A tryptophan sits in a loop on the target, flanked by another tryptophan and a histidine. It marks the site where a 64-residue minibinder is modelled against a flavodoxin-like domain-containing protein from Bacteroidaceae.

Target: MKKLYVLVFAALAAFLATSCKEDFDPNYPADNIEYDGSRRILVAYFSQTGNTERLANQIVAATGADVYRIQPSEPYASNPYDDSGRIQNESYDDLRPGVANLPDNVEDYDVILVGSPIWWHNPAMVVCTFLESYDLSGKIIVPFFTYGSTEYLQQSIDKIHEVTPSSVHLRTYSGGSVEEWLRGIHIIQ

Starting binder: GEEEAEERLEELKDDFKSGSVVGDDLMEEVIELYMIVKENGYSPELMERVLELQDKVQDKYPYF

Computed backbone of the complex, before any changes:
């Protein structure tokens, strides 16, 4: 018992001490999954002014995924600055605004790439409503965001992980080539 | 009042030009000024100047 524990502990310590840290992220151990071309892929996104939609479209083009646009049941104003108080309250009070026309088939997908702008330090809360409407246990969930600065990116990633606690999470898009990112997380070849 | 909102607008324009405030933080300050001007019914001329800044900041730091 002591000898086995020492060997396992020493092996773990040696692994951690000698590992090249350049590409390893302990928050995303599943980034080393193998590509599997049989995975059904959904891109589900919310976009108010088109910024997130443009990124979602690049992801769909790279993956051939099915697509679902998340629509609030109570639409935001056409000028979203007029709804800033509502949007801030949704984020700060962790609300779940309604979603129109939720699809029945989301649980049939193996991978859900979920997109949102970052609004008042979190994903748009309709995205959280969408995710919480399904049993996503064991599904691969990968968020992607549009934002003006990276300051709240990790907080927004953490919110998605919080609302999908039994899902597998891969590294979020952080700029540059969409295709290189998707290959790096083994969603495409 | 409106004079204070105008002073805030000039401060945010300077912050944008100098880069002393950037990204989502700058956008959120501009959004808050927009709401103040709108809720208090300040002059249409001030609102146009706020919207001009808002558009420039949004182009650099996409928010919505």
């Amino acid at each position: 018992m002591k000898k086995l524990y020492v060997l396992v502990f020493a092996a773990l310590a040696a692994f951690l001490a000698t590992s090249c840290k350049e590409d390893f992220d302990p928050n995303y151990p599943a980034d080393n999954i193998e590509y599997d071309g049989s995975r059904r892929i959904l891109v589900a996104y919310f976009s108010q002014t088109g910024n997130t939609e443009r990124l979602a479209n690049q992801i769909v083009a790279a993956t051939g995924a099915d697509v679902y646009r998340i629509q609030p049941s109570e639409p935001y104003a056409s000028n979203p600055y007029d709804d800033s108080g509502r949007i801030q309250n949704e984020s700060y009070d962790d609300l779940r605004p309604g979603v129109a026309n939720l699809p029945d088939n989301v649980e049939d997908y193996d991978v859900i790439l979920v997109g949102s702008p970052i609004w008042w330090h979190n994903p748009a809360m309709v995205v959280c409503t969408f995710l919480e409407s399904y049993d996503l246990s064991g599904k691969i969930i990968v968020p992607f965001f549009t934002y003006g600065s990276t300051e709240y990116l990790q907080q927004s990633i953490d919110k998605i992980h919080e609302v999908t606690p039994s899902s597998v999470h891969l590294r979020t898009y952080s700029g540059g080539s969409v295709e290189e990112w998707l290959r790096g997380i083994h969603i495409i070849q | 009042g409106e004079e204070e909102a105008e002073e805030r607008l000039e401060e945010l324009k300077d912050d944008f030009k100098s880069g002393s405030v950037v990204g989502d933080d700058l956008m959120e300050e501009v959004i808050e000024l927009y709401m103040i001007v709108k809720e208090n019914g300040y002059s249409p001329e001030l609102m146009e100047r706020v919207l001009e800044l808002q558009d420039k900041v949004q182009d650099k730091y996409p928010y919505f």

Nothing here has been assayed: structures and binding effects are all model predictions. Each candidate mutates the current lead, meaning the best binder so far.

## D24Q, Q58Y, Y63M

Binder D24 hydrogen-bonds to target G148 and S149, Q58 to target Y81, and Y63 to target W119 and W120. If built, would D24Q, Q58Y and Y63M beat the start?

Result: Probably not; they are predicted to be even, so the start stays. Q24, Y58 and M63 pack against target Y152, Y81 and both tryptophans respectively, perhaps offsetting lost hydrogen bonds.

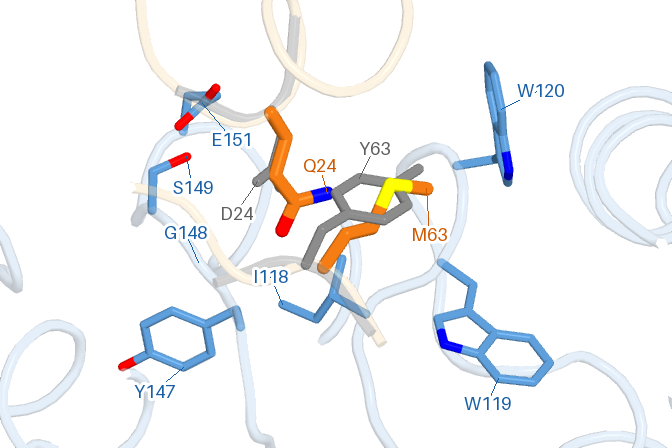
D24Q and Y63M near target W119, W120 and G148, overlaid on the new pose, with old side chains gray, new ones orange and target residues blue. Each close-up shows one of several predicted models, with close polar atoms joined by dashes; some don't hold up in repeat predictions, and the text doesn't count them.

## E32W

Binder E32 rests against target W120. Any binding benefit from E32W?

Result: No predicted benefit, no harm. The new ring meets target Q88 instead, apparently an even trade.

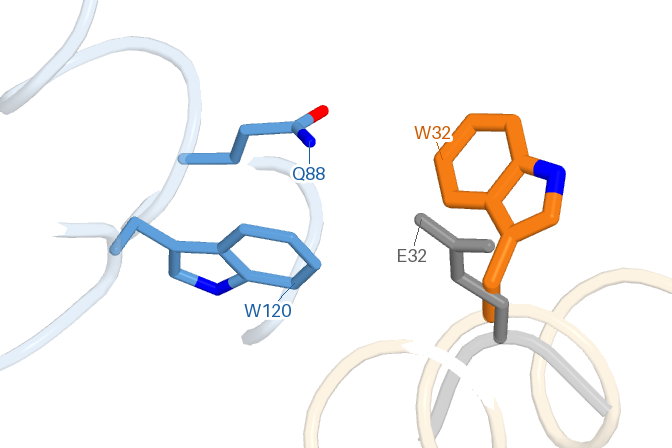
E32W with target Q88 and W120.

## D25K, Q54L, K56E

Binder D25 hydrogen-bonds to target Y152 near the like-charged E151. Q54 packs against target Y81, while K56 has no steady partner. Do D25K, Q54L and K56E improve on the current lead?

Result: Yes, predicted binding improves, and all three carry forward. K25 only grazes the target but removes a likely repulsion, and L54 gives Y81 a greasier neighbor. Either could explain the gain.

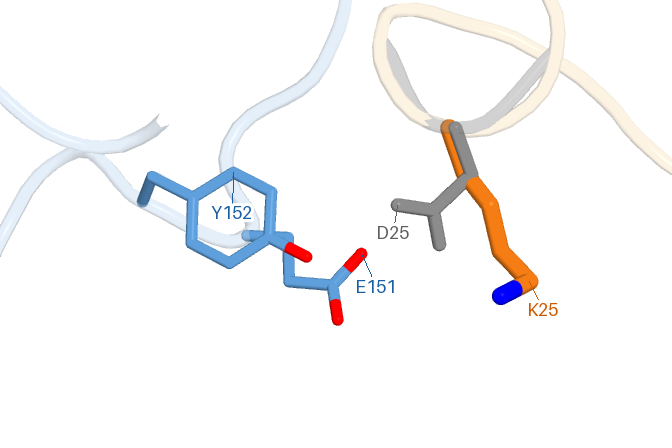
D25K with target E151 and Y152.

## G23N

Binder G23, in a loop, skims target G148 and S149. Would G23N beat the current lead?

Result: Probably not; it is predicted to fall short. N23 hydrogen-bonds to the target's G148 backbone, but binder D24 loses its backbone bond to S149. The loop may need glycine's flexibility.

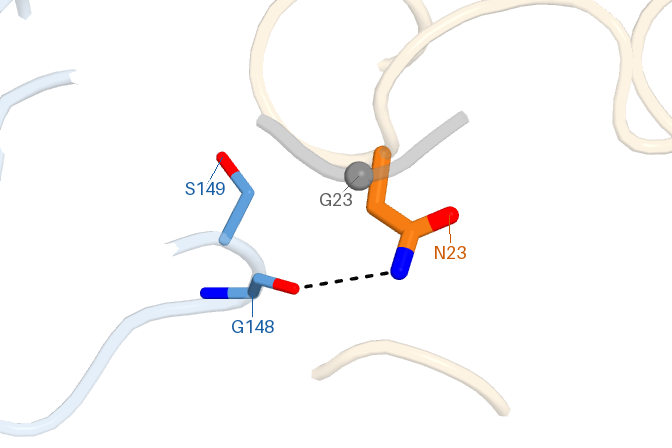
G23N with target G148 and S149.

## Y34K

Binder Y34 packs against target Y81 and hydrogen-bonds to D82. Any benefit from Y34K?

Result: None; it is a large predicted liability, with no reliable binding arrangement. Lysine could in principle pair with D82, but it lacks the ring that probably matters against Y81.

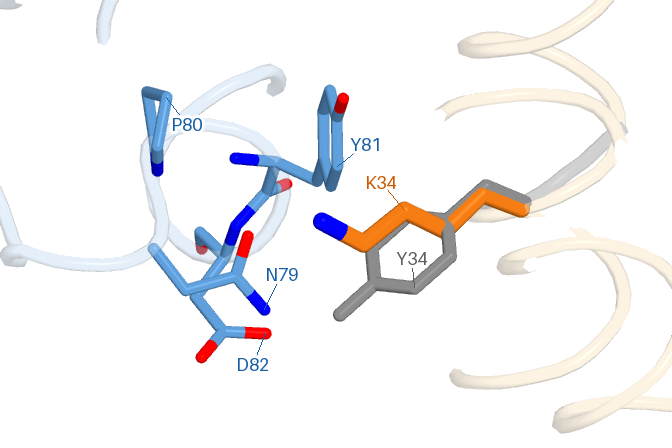
Y34K, overlaid on the earlier pose, with target Y81 and D82.

## M27L, E28M, M35H, K38H

Binder M27 touches target Y81, E28 meets W120 and hydrogen-bonds to H121, M35 touches S84, and K38 forms a salt bridge with D82. Do M27L, E28M, M35H and K38H improve binding?

Result: No, predicted binding declines sharply. L27 and H38 disengage, and M28 keeps W120 but loses H121. New hydrogen bonds from H35 to target Y81 and S84 apparently cannot compensate.

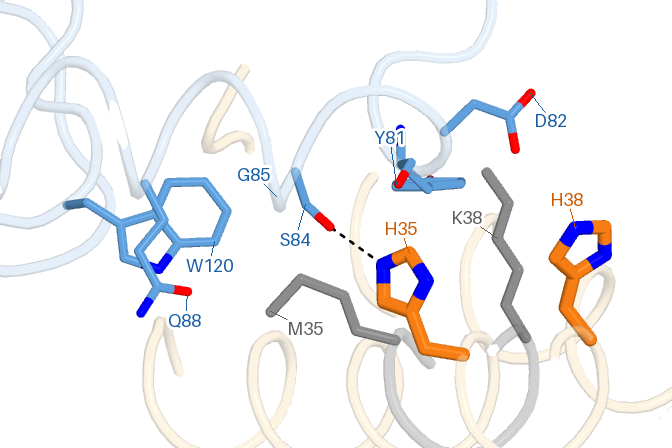
M35H and K38H with target Y81, D82 and S84.

## K38H

Binder K38 pairs with target D82. Would K38H alone beat the current lead?

Result: Probably not; the prediction is a tie. The salt bridge vanishes without evident cost, so the previous decline likely involves the other mutations.

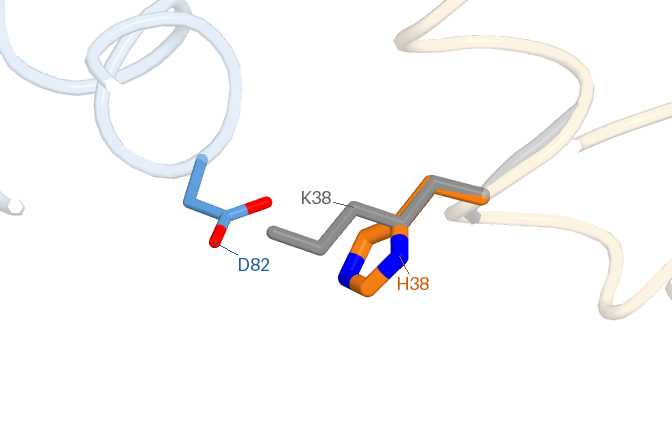
K38H with target D82.

## I31L

Binder I31 leans on target W120. Any benefit from I31L?

Result: Yes, a predicted benefit, and this becomes the current lead. L31 reaches target Y81 and S84 as well as W120, and binder M35 now meets W120 too. Leucine branches farther from the backbone than isoleucine, which seems to suit the space between these rings.

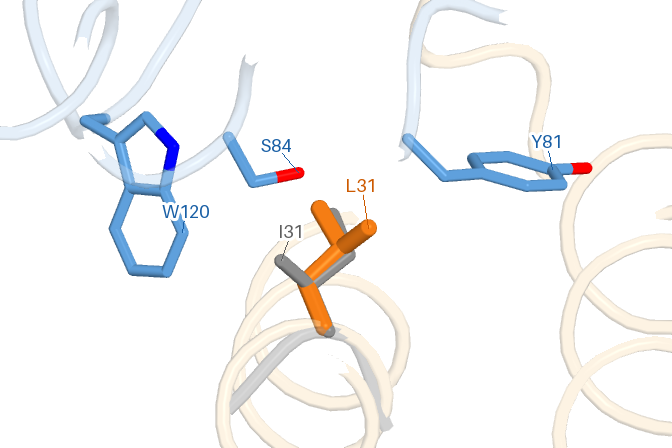
I31L with target Y81, S84 and W120.

## L31I, E32L, M35Y

Binder L31, E32 and M35 all touch target W120; L31 and M35 also touch S84, and L31 reaches Y81. Do L31I, E32L and M35Y improve binding?

Result: No, predicted binding falls steeply. I31 and L32 touch only W120, and Y35 shifts to target G85. Undoing the leucine gain probably contributes, and tyrosine may be too bulky here.

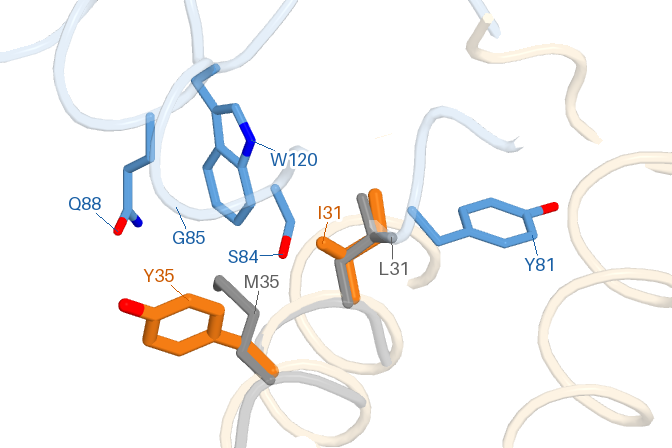
L31I and M35Y with target Y81, S84, G85 and W120.

## K25R, Q58H, Y63F, F64A

Binder K25 and Q58 only brush the target. In the tail, Y63 hydrogen-bonds to target W119 and W120, and F64 nestles against P80, Y81 and W119. Would K25R, Q58H, Y63F and F64A beat the current lead?

Result: Probably not; the candidate is predicted to fall far short, with no dependable pose. Removing the ring at 64 is a plausible cause, though it is not isolated.

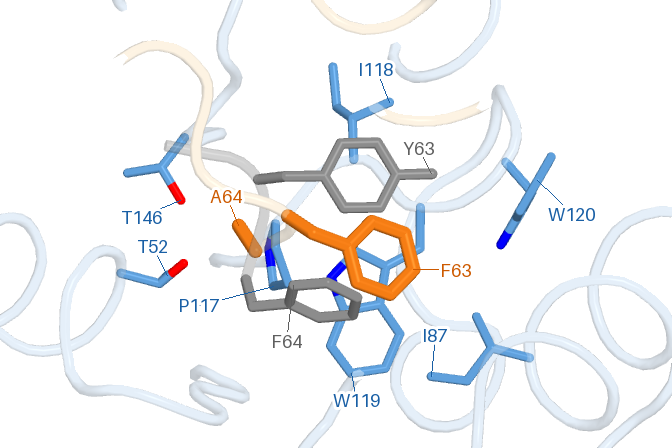
F64A and Y63F, overlaid on the earlier pose, near target I118, W119 and W120.

## L31F, Y63F, F64Y

Binder L31 spans target Y81 and W120, while Y63 and F64 both lie against target W119. Any benefit from L31F, Y63F and F64Y?

Result: None; they are a major predicted liability, and the placement is uncertain. Added bulk at 31 or 64, or the missing hydroxyl at 63, could be responsible.

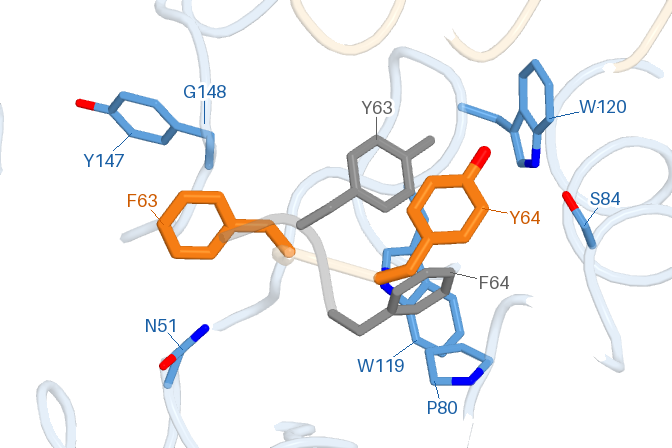
F64Y and Y63F near target P80, W119 and W120.

## D24H, E32L, I36E, V50I

Binder D24 contacts target G148, S149 and Y152, and E32 touches W120. I36 and V50 have no lasting contacts. Do D24H, E32L, I36E and V50I improve binding?

Result: Yes, predicted binding improves, and all four carry forward. H24 keeps the old partners, adds packing against target I118 and Y147, and bonds through its backbone to E151. L32 stays on W120, while E36 and I50 remain unengaged. Histidine's flat, polar ring plausibly suits these aromatic-lined loops, though credit cannot be assigned.

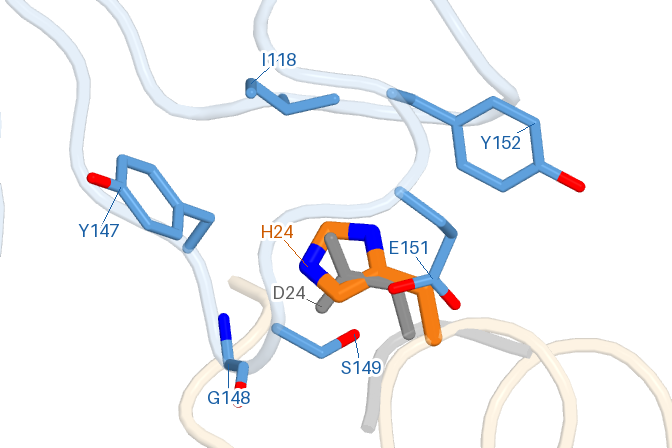
D24H with target I118, Y147, G148 and Y152.

## M35Q, K38R, F64M

Binder M35 touches target S84 and W120, K38 pairs with D82, and F64 packs against P80, Y81 and W119. Would M35Q, K38R and F64M beat the current lead?

Result: Probably not; predicted binding is far weaker. Q35 and R38 lose contact, and M64 merely grazes target I118 and W120. Lost hydrophobic packing is the likelier cause, since the salt bridge looked dispensable earlier.

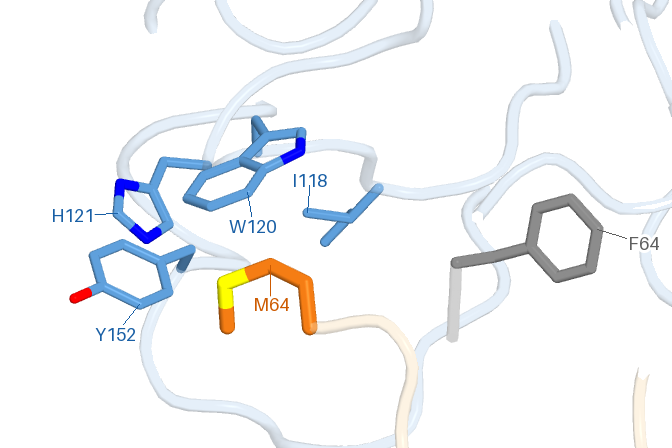
F64M near target I118 and W120, with the old binder overlaid on the new pose.

## P62T

Binder P62 makes a backbone-to-backbone hydrogen bond with target G148. Any benefit from P62T?

Result: None; it is a severe predicted liability. T62 loses that bond and touches target N51 instead. Proline's rigidity probably holds the tail in position.

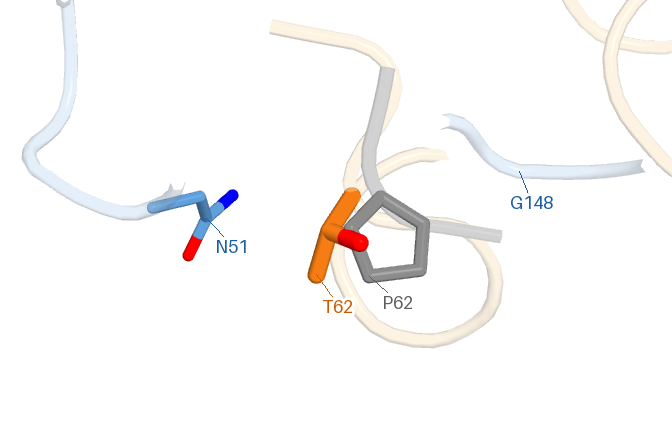
P62T with target N51 and G148.

## L54F

Binder L54 packs against target Y81 and hydrogen-bonds to it through the backbone. Does L54F improve binding?

Result: No, predicted binding is on a par. F54 still meets Y81, but binder D55 and F64 lose their contacts with it, possibly cancelling any gain from the larger ring.

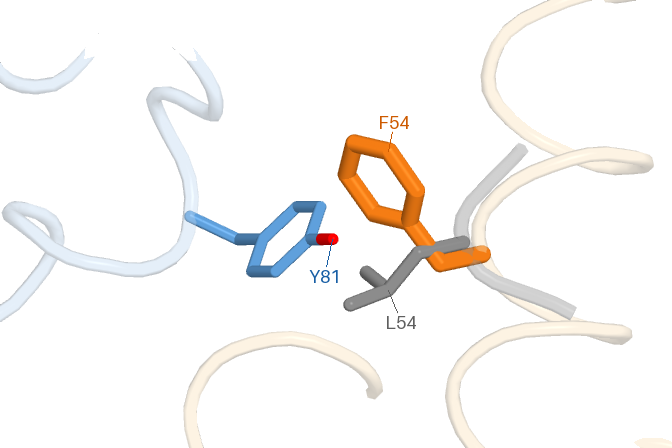
L54F with target Y81.

## V21L, V22T, L51S, Q58N

Binder V21 and V22 have no steady partners, L51 packs against target Y81, and Q58 skims it. Would V21L, V22T, L51S and Q58N beat the current lead?

Result: Probably not; they are predicted to be level. L21 stays unengaged, T22 brushes target E151, and S51 and N58 just reach Y81, suggesting these positions are peripheral.

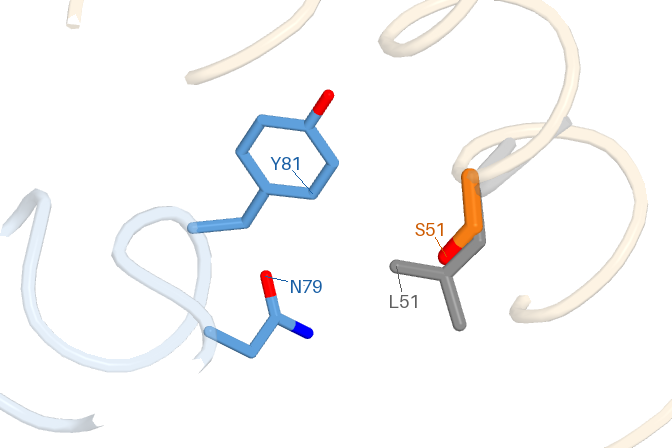
L51S with target N79 and Y81.

## G23A, K25L, E28D, Y61N

Binder G23 grazes target S149, K25 bonds through its backbone to E151, E28 meets W120 and H121, and Y61 covers G148. Any benefit from G23A, K25L, E28D and Y61N?

Result: None; predicted binding drops heavily. D28 and N61 keep their partners, but A23 and L25 disengage, and binder H24 loses target I118, Y147 and its bond to G148. Replacing glycine may again disturb the loop.

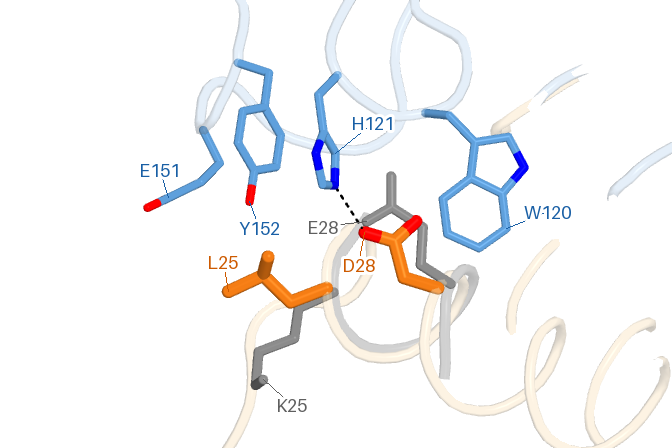
E28D and K25L with target W120, H121 and E151.

## What the target wants

The best design carries D24H, D25K, I31L, E32L, I36E, V50I, Q54L and K56E. It is predicted to bind far better than the start, with a confidently modelled interface.

Final binder: GEEEAEERLEELKDDFKSGSVVGHKLMEEVLLLYMEVKENGYSPELMERILELLDEVQDKYPYF

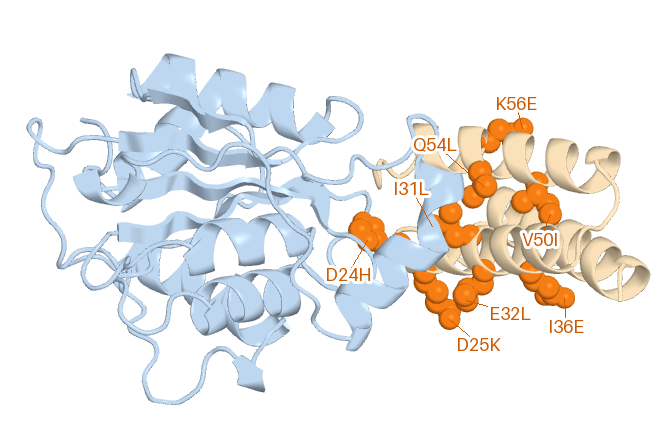
The final complex, with target pale blue, binder pale orange and mutated side chains as orange spheres.

The predictions favor well-fitted hydrophobic packing around target Y81, W119 and W120. On the binder, single mutations support leucine at 31, tyrosine at 34, proline at 62 and glycine at 23. Evidence from combined mutations points to methionine at 35, phenylalanine at 64, histidine at 24 and lysine instead of aspartate at 25, near target E151.

Binder positions 32, 38 and 54 appear more forgiving, and extra aromatic bulk at 32 or 54 brings no predicted gain. The models argue against giving up the rings at 34 and 64, loosening the tail at 62, or putting a side chain at 23, even one that makes a new hydrogen bond.